# Editing a nanobody against a Planctomycetota phosphatase-domain protein

The starting design was a 122-residue nanobody that sat across a strand and a helical face of its target, a tyrosine specific protein phosphatases domain-containing protein from Planctomycetota. All structures, gains, losses and neutral effects described here were computed, not measured.

Target sequence: MDEIIPNLFITERLVANNLPEDAYQVLLLSLTPLKREHVHVAVDDAVPWSCEMLQFIVDTISEWLADGERVCVACDAGISRSAGAVTAYLVSQGMDVDGALRLVKSKRSITKPHPLIVESIIRCSSQKKD

Starting binder: QVQLVETGGGLVQAGGSLRLSCAASGNFVSFNTMGWYRQAPGKQRELVAAIYNIGATKYADSVQGRFTISRDNAKNAVYLQMNSLTPEDTAVYFCNASYSRSFRRGETYDYWGQGTQVTVSS

Predicted starting complex, target first:
Amino acid sequence: MDEIIPNLFITERLVANNLPEDAYQVLLLSLTPLKREHVHVAVDDAVPWSCEMLQFIVDTISEWLADGERVCVACDAGISRSAGAVTAYLVSQGMDVDGALRLVKSKRSITKPHPLIVESIIRCSSQKKD
Amino acid sequence: QVQLVETGGGLVQAGGSLRLSCAASGNFVSFNTMGWYRQAPGKQRELVAAIYNIGATKYADSVQGRFTISRDNAKNAVYLQMNSLTPEDTAVYFCNASYSRSFRRGETYDYWGQGTQVTVSS
Repeated sequence: MDEIIPNLFITERLVANNLPEDAYQVLLLSLTPLKREHVHVAVDDAVPWSCEMLQFIVDTISEWLADGERVCVACDAGISRSAGAVTAYLVSQGMDVDGALRLVKSKRSITKPHPLIVESIIRCSSQKKD
Repeated sequence: QVQLVETGGGLVQAGGSLRLSCAASGNFVSFNTMGWYRQAPGKQRELVAAIYNIGATKYADSVQGRFTISRDNAKNAVYLQMNSLTPEDTAVYFCNASYSRSFRRGETYDYWGQGTQVTVSS
């Protein structure tokens, strides 16, 4: 499990499922749920994401961090979907997409968000108006 | 004015099933979040299940795998399929609808139904 920025983590399913419930909020991007309490976005790898889904992911992470929670974003292997979700959050905070991808990679070197997820982040960032 | 009306509560034996339904009526825009909370006598109201407009879900640990939440956005309705019921599931179940952008605890403009009793006998 790797901390990308203060209180924001990426990990794999097995690690996320065993995190203390009173210590972590868990966002799961996978087709199958965990056995512990979590927010579940039932999504496969290698598909484009809707702007509504990206906004929900960003809002969930943002609100948990604003409350002082430790936030764990997980998928099955902690490589693609969870990295994409955290990248989307970083972009929403003002980073460019390439900068966000490099930060995530620097903290968790195995990450490789699927190109369709990255393309969705780029598409929805250019459409978003604050 | 928004009203949420729950149906489908009742008495059932342990191991049985119930399906709760809740529909919103009145003057409103589509809700972001809909869900079910429950309160047993002498206990605090707790989340049972919530569902966001894009289909993301959250369940309490105690109901995970036994309960399934679903929604019909066109009807502004939410449903709770409750399987493998135990006496510990006995409570008043409340429908909730919200414009909240996440599954955080209640915010301004949270709407609640009056509740429906679910009683599970041993």

Numbering is sequential along each chain, with no antibody scheme applied. In the binder's second binding loop, CDR2, Thr57 formed a backbone hydrogen bond with target His40, while Tyr52 and Ala56 rested against target Phe56. The third loop, CDR3, set Phe103 against target Val39 and Phe56, and its Arg101, Ser102 and Arg104 faced the acidic target residues Asp59, Glu63 and Asp67. Each mutant was compared with the reference, the best design so far.

## Binder Phe52 and Asn58

The first mutant had phenylalanine in place of Tyr52, which touched target Phe56, and asparagine in place of CDR2 Lys58, which touched target Val39 and formed a salt bridge with target Glu37. Its predicted binding trailed that of the reference. Both new residues kept the hydrophobic contacts, but the salt bridge disappeared, a plausible cause that could not be separated from removal of the tyrosine hydroxyl.

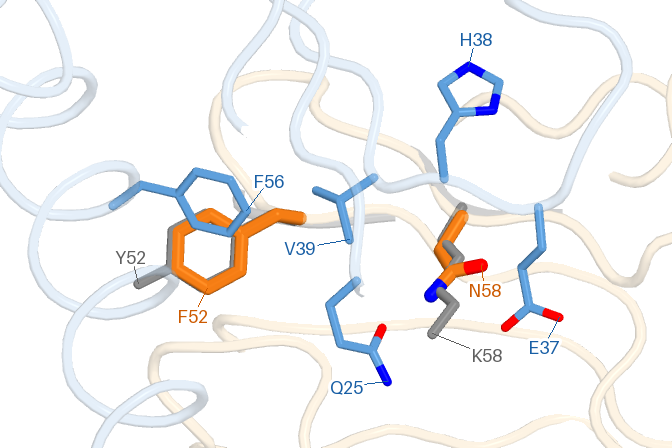
Binder Phe52 and Asn58 near target Glu37, Val39 and Phe56, with old side chains gray, new ones orange and target residues blue. Here and below, any dashes link polar atoms that lie close in one sampled model; the discussion ignores those that don't recur across predictions.

## Binder Ile52 and Leu57

Isoleucine went in place of Tyr52, beside target Phe56, and leucine in place of Thr57, the backbone partner of target His40. Once these edits were made, the modelled interaction was severely undermined. No reliable binding geometry emerged. Threonine favors extended backbones, so leucine may have supported the strand pairing less well.

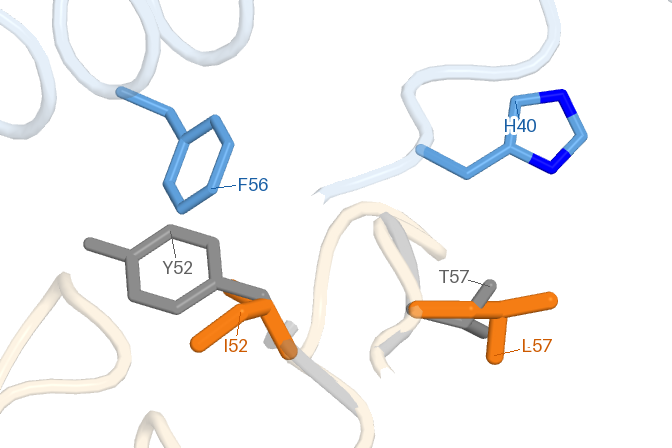
Binder Ile52 and Leu57 with target His40 and Phe56.

## Binder Met52 and Tyr54

This mutant had methionine in place of Tyr52 and tyrosine in place of Ile54, CDR2 residues that touched target Phe56 and Glu52, respectively. With this pair, affinity was expected to fall sharply. The binder could not be placed with confidence; an aromatic ring at position 54 may have been too bulky.

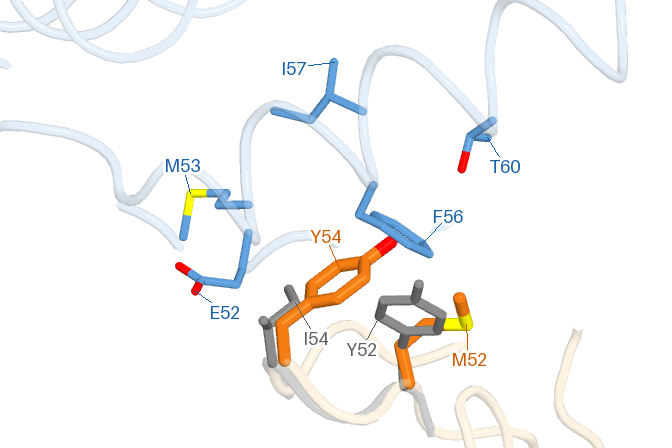
Binder Met52 and Tyr54, overlaid on the reference pose, near target Glu52, Met53 and Phe56.

## Binder Leu52, Trp59 and Gly102

The edits were leucine in place of Tyr52, next to target Phe56; tryptophan in place of CDR2 Tyr59, which grazed target Glu37 and His38; and glycine in place of Ser102, which hydrogen-bonded to target Glu63. When they were introduced, predicted binding was greatly weakened. The pose was uncertain. Glycine removes the bonding hydroxyl and loosens the backbone, which may have contributed.

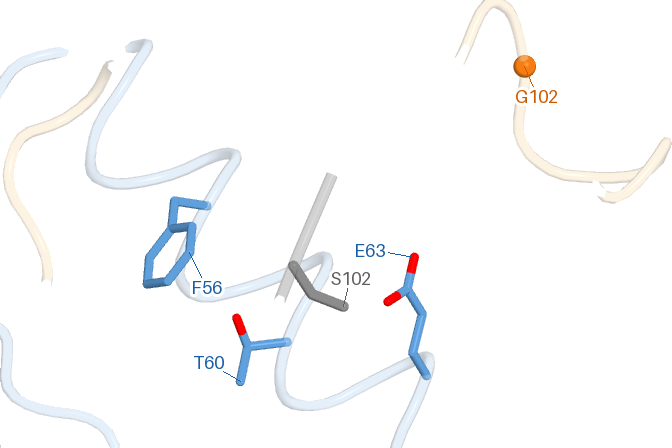
Binder Gly102, overlaid on the reference pose, near target Phe56, Thr60 and Glu63.

## Binder Tyr57, Lys101 and Lys102

Tyrosine went in place of Thr57, and lysine in place of both Arg101 and Ser102. The old residues bonded to target His40, Asp59 and Glu63, respectively. The mutant was predicted to associate far less readily than the reference. It had no dependable pose, suggesting that positive charge alone did not satisfy the acidic helix.

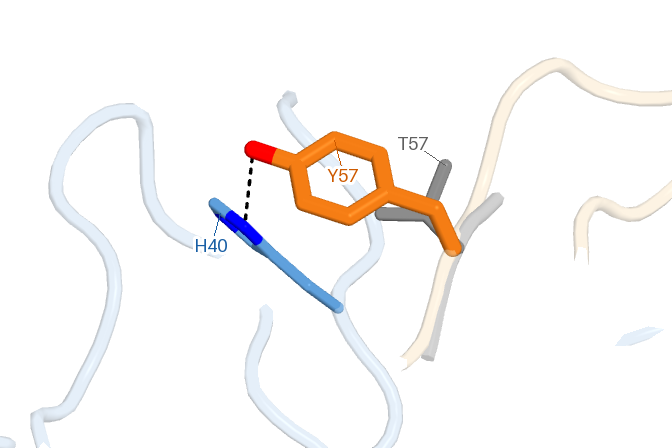
Binder Tyr57 with target His40.

## Binder Ile28, Ser29 and Val54

Isoleucine in place of Phe28 and serine in place of Val29 altered CDR1 positions without lasting target contact. Valine went in place of Ile54, which touched target Glu52. Computed binding fell short of the reference's. Val54 reached target Glu52 and Phe56, but binder Phe103 left target Val39 and Phe56, and binder Arg104 stopped resting on target Glu63. This loosening of CDR3 probably outweighed the added contact.

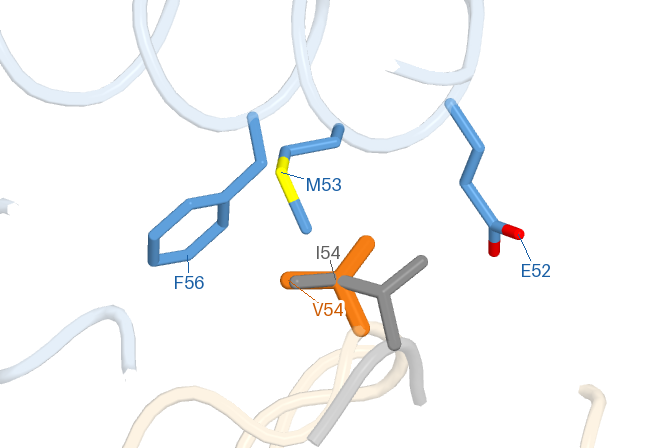
Binder Val54 with target Glu52, Met53 and Phe56.

## Binder Leu54, Leu101 and Pro102

Leucine went in place of both Ile54 and Arg101, and proline in place of Ser102, changing the partners of target Glu52, Asp59 and Glu63. After these edits, the modelled interaction was much poorer. No contacts could be assigned reliably, although removing two polar partners of the acidic helix was a plausible cost.

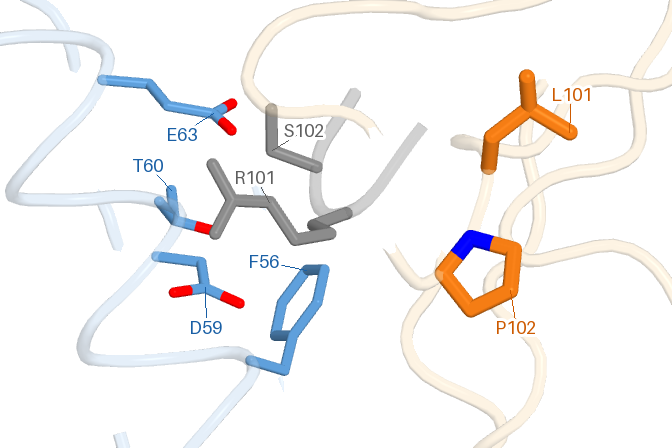
Binder Leu101 and Pro102, overlaid on the reference pose, near target Asp59, Thr60 and Glu63.

## Binder His57 and His101

Histidine went in place of both Thr57, paired with target His40, and Arg101, salt-bridged to target Asp59. With both histidines, affinity was expected to hold steady. His57 kept the backbone bond and added packing and another hydrogen bond to target His40. His101 touched target Gln55 and Asp59 without a salt bridge, and binder Ile54 left target Glu52. Gains and losses may have cancelled, and the starting design remained the reference.

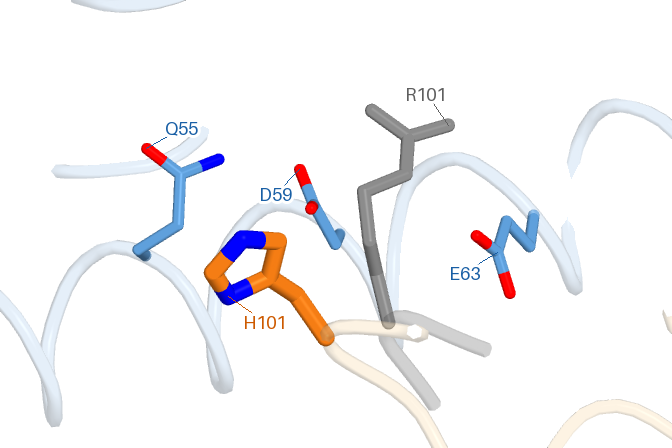
Binder His101 with target Gln55, Asp59 and Glu63.

## Binder Arg54 and Asp59

This mutant had arginine in place of Ile54, against target Glu52, and aspartate in place of Tyr59, which brushed target Glu37 and His38. When both were introduced, predicted binding weakened greatly, leaving no trustworthy pose. Arginine may have fitted poorly despite the nearby acid, and target Glu37 may have repelled the aspartate.

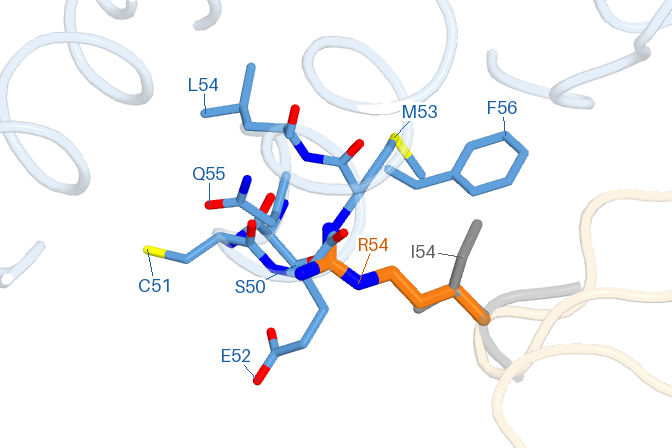
Binder Arg54, overlaid on the reference pose, near target Glu52, Met53 and Phe56.

## Binder Pro55 and Val102

Proline went in place of CDR2 Gly55, which had no stable target contact, and valine in place of Ser102, hydrogen-bonded to target Glu63. The mutant was predicted to associate more readily and became the reference, carrying both edits forward.

Pro55 formed a backbone hydrogen bond with target Ala42, while Val102 lay against target Asp59, Thr60 and Glu63. Binder Asn53 gained a hydrogen bond to target Glu52, and binder Arg104 moved its salt bridge from target Asp67 to Glu63. Proline may have stiffened CDR2 in a shape suited to the strand while valine covered more of the helix, but neither edit was tested alone.

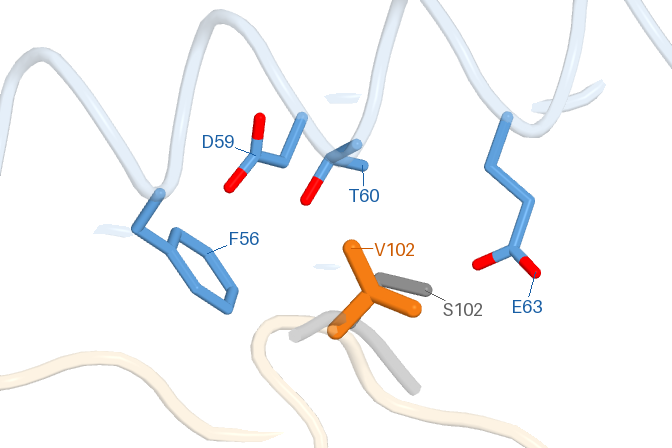
Binder Val102 with target Phe56, Asp59, Thr60 and Glu63.

## Binder Val54, Phe59 and Trp103

The edits were valine in place of Ile54, now touching target Glu52 and Met53; phenylalanine in place of Tyr59, skimming target Glu37; and tryptophan in place of Phe103, seated on target Val39 and Phe56. Predicted binding lagged behind that of the reference. Val54 traded target Met53 for Phe56, Phe59 stayed peripheral, and Trp103 held no persistent contact. The larger ring probably did not fit the phenylalanine's site.

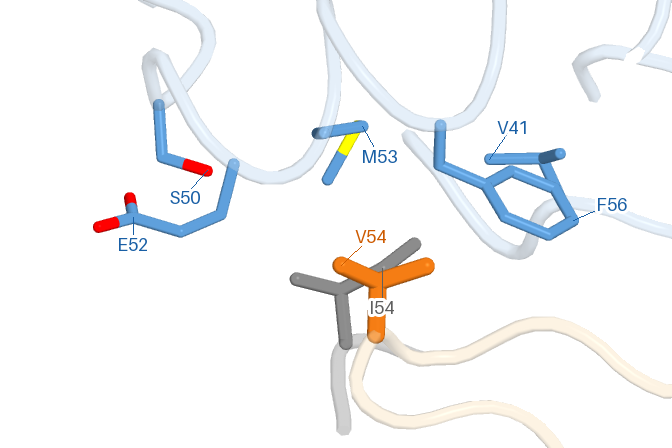
Binder Val54 with target Val41, Glu52, Met53 and Phe56.

## Binder Trp55 and Trp101

Tryptophan went in place of both Pro55, bonded to target Ala42, and Arg101, which touched target Gln55 and paired with target Asp59. Once these edits were made, the modelled interaction was about the same, and the reference was retained. Trp55 kept the backbone bond and spread over target Val41, Glu52, Met53 and Phe56, while Trp101 touched only target Gln55. The added packing may have offset losing the salt bridge and binder Ile54's contacts.

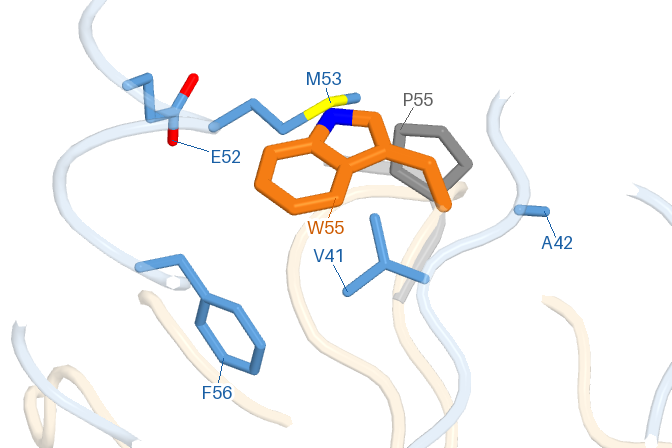
Binder Trp55 with target Val41, Ala42, Glu52, Met53 and Phe56.

## Binder Phe54 and Lys101

This mutant had phenylalanine in place of Ile54, beside target Glu52 and Met53, and lysine in place of Arg101, the partner of target Asp59. With this pair, affinity was expected to drop steeply. No convincing pose was found. Because lysine preserved the charge, crowding at position 54 seemed the likelier cause, though lysine could not be excluded.

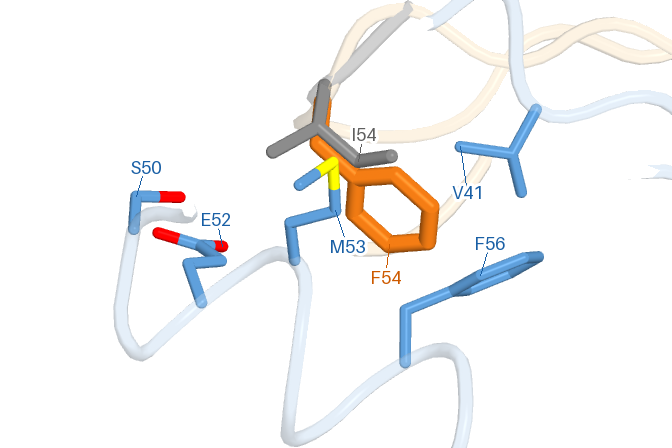
Binder Phe54, overlaid on the reference pose, near target Glu52, Met53 and Phe56.

## Binder Thr53, Tyr103 and Asn104

Threonine went in place of Asn53, hydrogen-bonded to target Glu52; tyrosine in place of Phe103, on target Val39 and Phe56; and asparagine in place of Arg104, salt-bridged to target Glu63. When these were introduced, computed binding was much weaker. Thr53 kept the hydrogen bond, but Tyr103 lost target Val39, Asn104 hardly reached target Glu63, and binder Val102 left target Asp59 and Thr60. A poorer CDR3 fit was the likely reason.

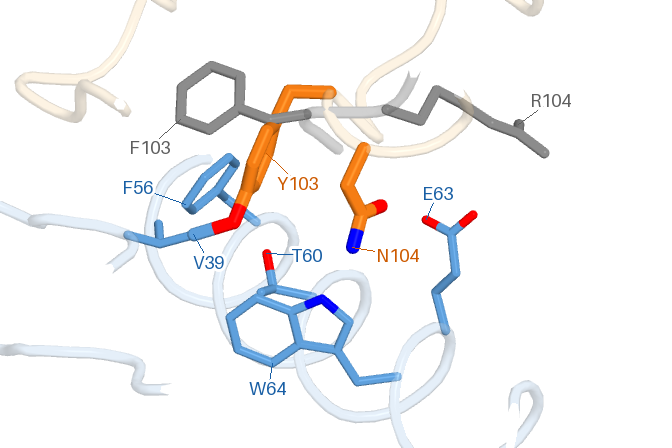
Binder Tyr103 and Asn104 with target Val39, Phe56 and Glu63.

## Binder Ser55 and Ser101

Serine went in place of both Pro55, bonded to target Ala42, and Arg101, which engaged target Gln55 and Asp59. The mutant was predicted to associate far less readily, and its placement was unresolved. Unlike the earlier tryptophans, small serines presumably offered little packing to compensate for lost rigidity and charge.

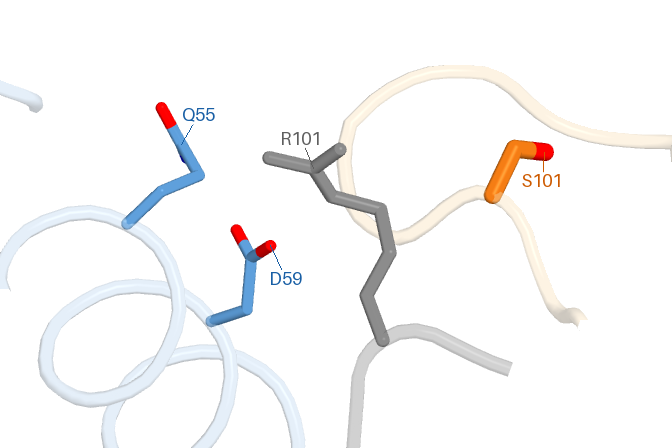
Binder Ser101, overlaid on the reference pose, near target Gln55 and Asp59.

## Binder Ala52, Val54 and Thr102

The edits were alanine in place of Tyr52, on target Phe56; valine in place of Ile54, on target Glu52 and Met53; and threonine in place of Val102, on target Asp59, Thr60 and Glu63. Predicted binding surpassed that of the reference, and all three edits were carried forward.

Ala52 still touched target Phe56, and Val54 reached target Glu52, Met53 and Phe56. Thr102 lay against target Asp59 and Glu63 and hydrogen-bonded to the latter, while binder Arg104 returned its salt bridge to target Asp67. Threonine combines valine's branched shape with a hydroxyl, and smaller CDR2 side chains may have eased the fit. Val54 had also appeared in two poorer mutants, so credit belonged to the combination.

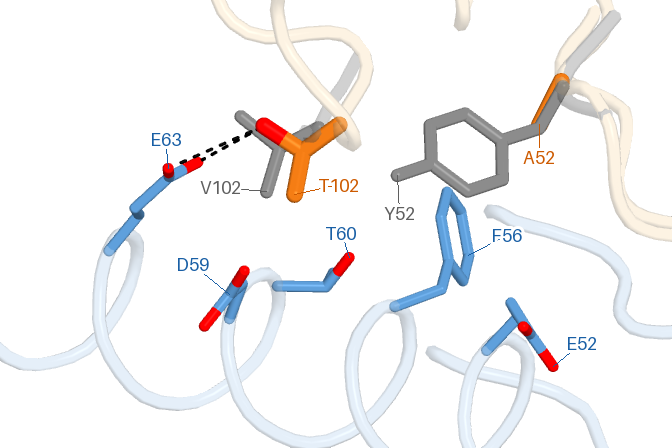
Binder Ala52 and Thr102 with target Phe56, Asp59 and Glu63.

## Binder Asp54 and Leu57

Aspartate went in place of Val54, which touched target Glu52, Met53 and Phe56, and leucine in place of Thr57, paired with target His40. Once both edits were made, the modelled interaction was badly undermined, with no reliable pose. Aspartate probably suited neither the neighboring acid nor the hydrophobic surface, and leucine may have added to the loss.

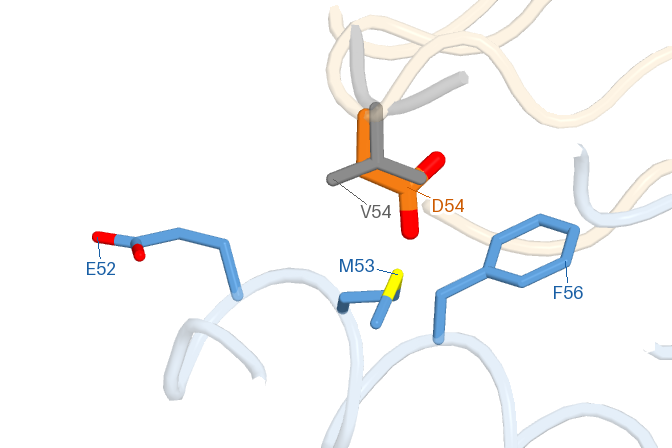
Binder Asp54, overlaid on the reference pose, near target Glu52, Met53 and Phe56.

## The final design and the target's preferences

The best design carried Ala52, Val54, Pro55 and Thr102. Its interface was modelled with confidence, and its predicted binding was far better than that of the start.

Final binder: QVQLVETGGGLVQAGGSLRLSCAASGNFVSFNTMGWYRQAPGKQRELVAAIANVPATKYADSVQGRFTISRDNAKNAVYLQMNSLTPEDTAVYFCNASYSRTFRRGETYDYWGQGTQVTVSS

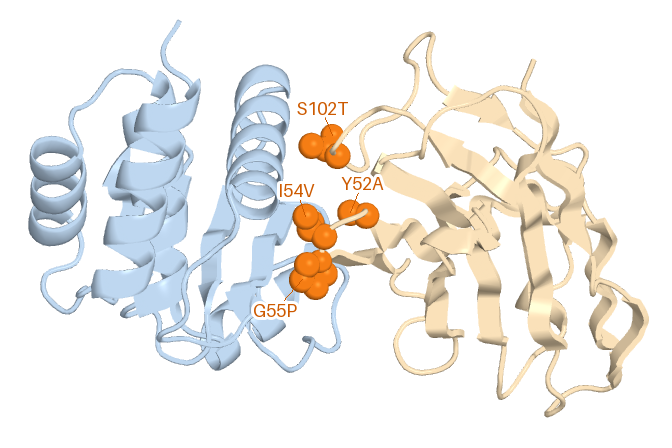
The whole final complex, with the target pale blue, the binder pale orange and side chains that differ from the start as orange spheres.

The predictions favored a CDR2 whose backbone paired with target Ala42 and His40 through binder positions 55 and 57. Proline and threonine served there, with tryptophan and histidine, respectively, tolerated in combination with other edits. Small hydrophobic residues at binder positions 52, 54 and 56 gathered around target Phe56, and binder Lys58 paired with target Glu37.

In CDR3, they favored phenylalanine at 103 against target Val39 and Phe56, and a compact branched residue, threonine or valine, at 102. Binder arginines at 101 and 104 complemented the acidic helix, although the salt bridge at 101 appeared dispensable when contacts were added elsewhere.

The predictions argued against aromatic, charged or leucine side chains at binder position 54, leucine or tyrosine at 57, glycine, proline or lysine at 102, and larger aromatics at 103. Isoleucine, leucine and methionine at 52 also appeared only in much poorer mutants. Every mutant combined edits, so each of these preferences remained an inference.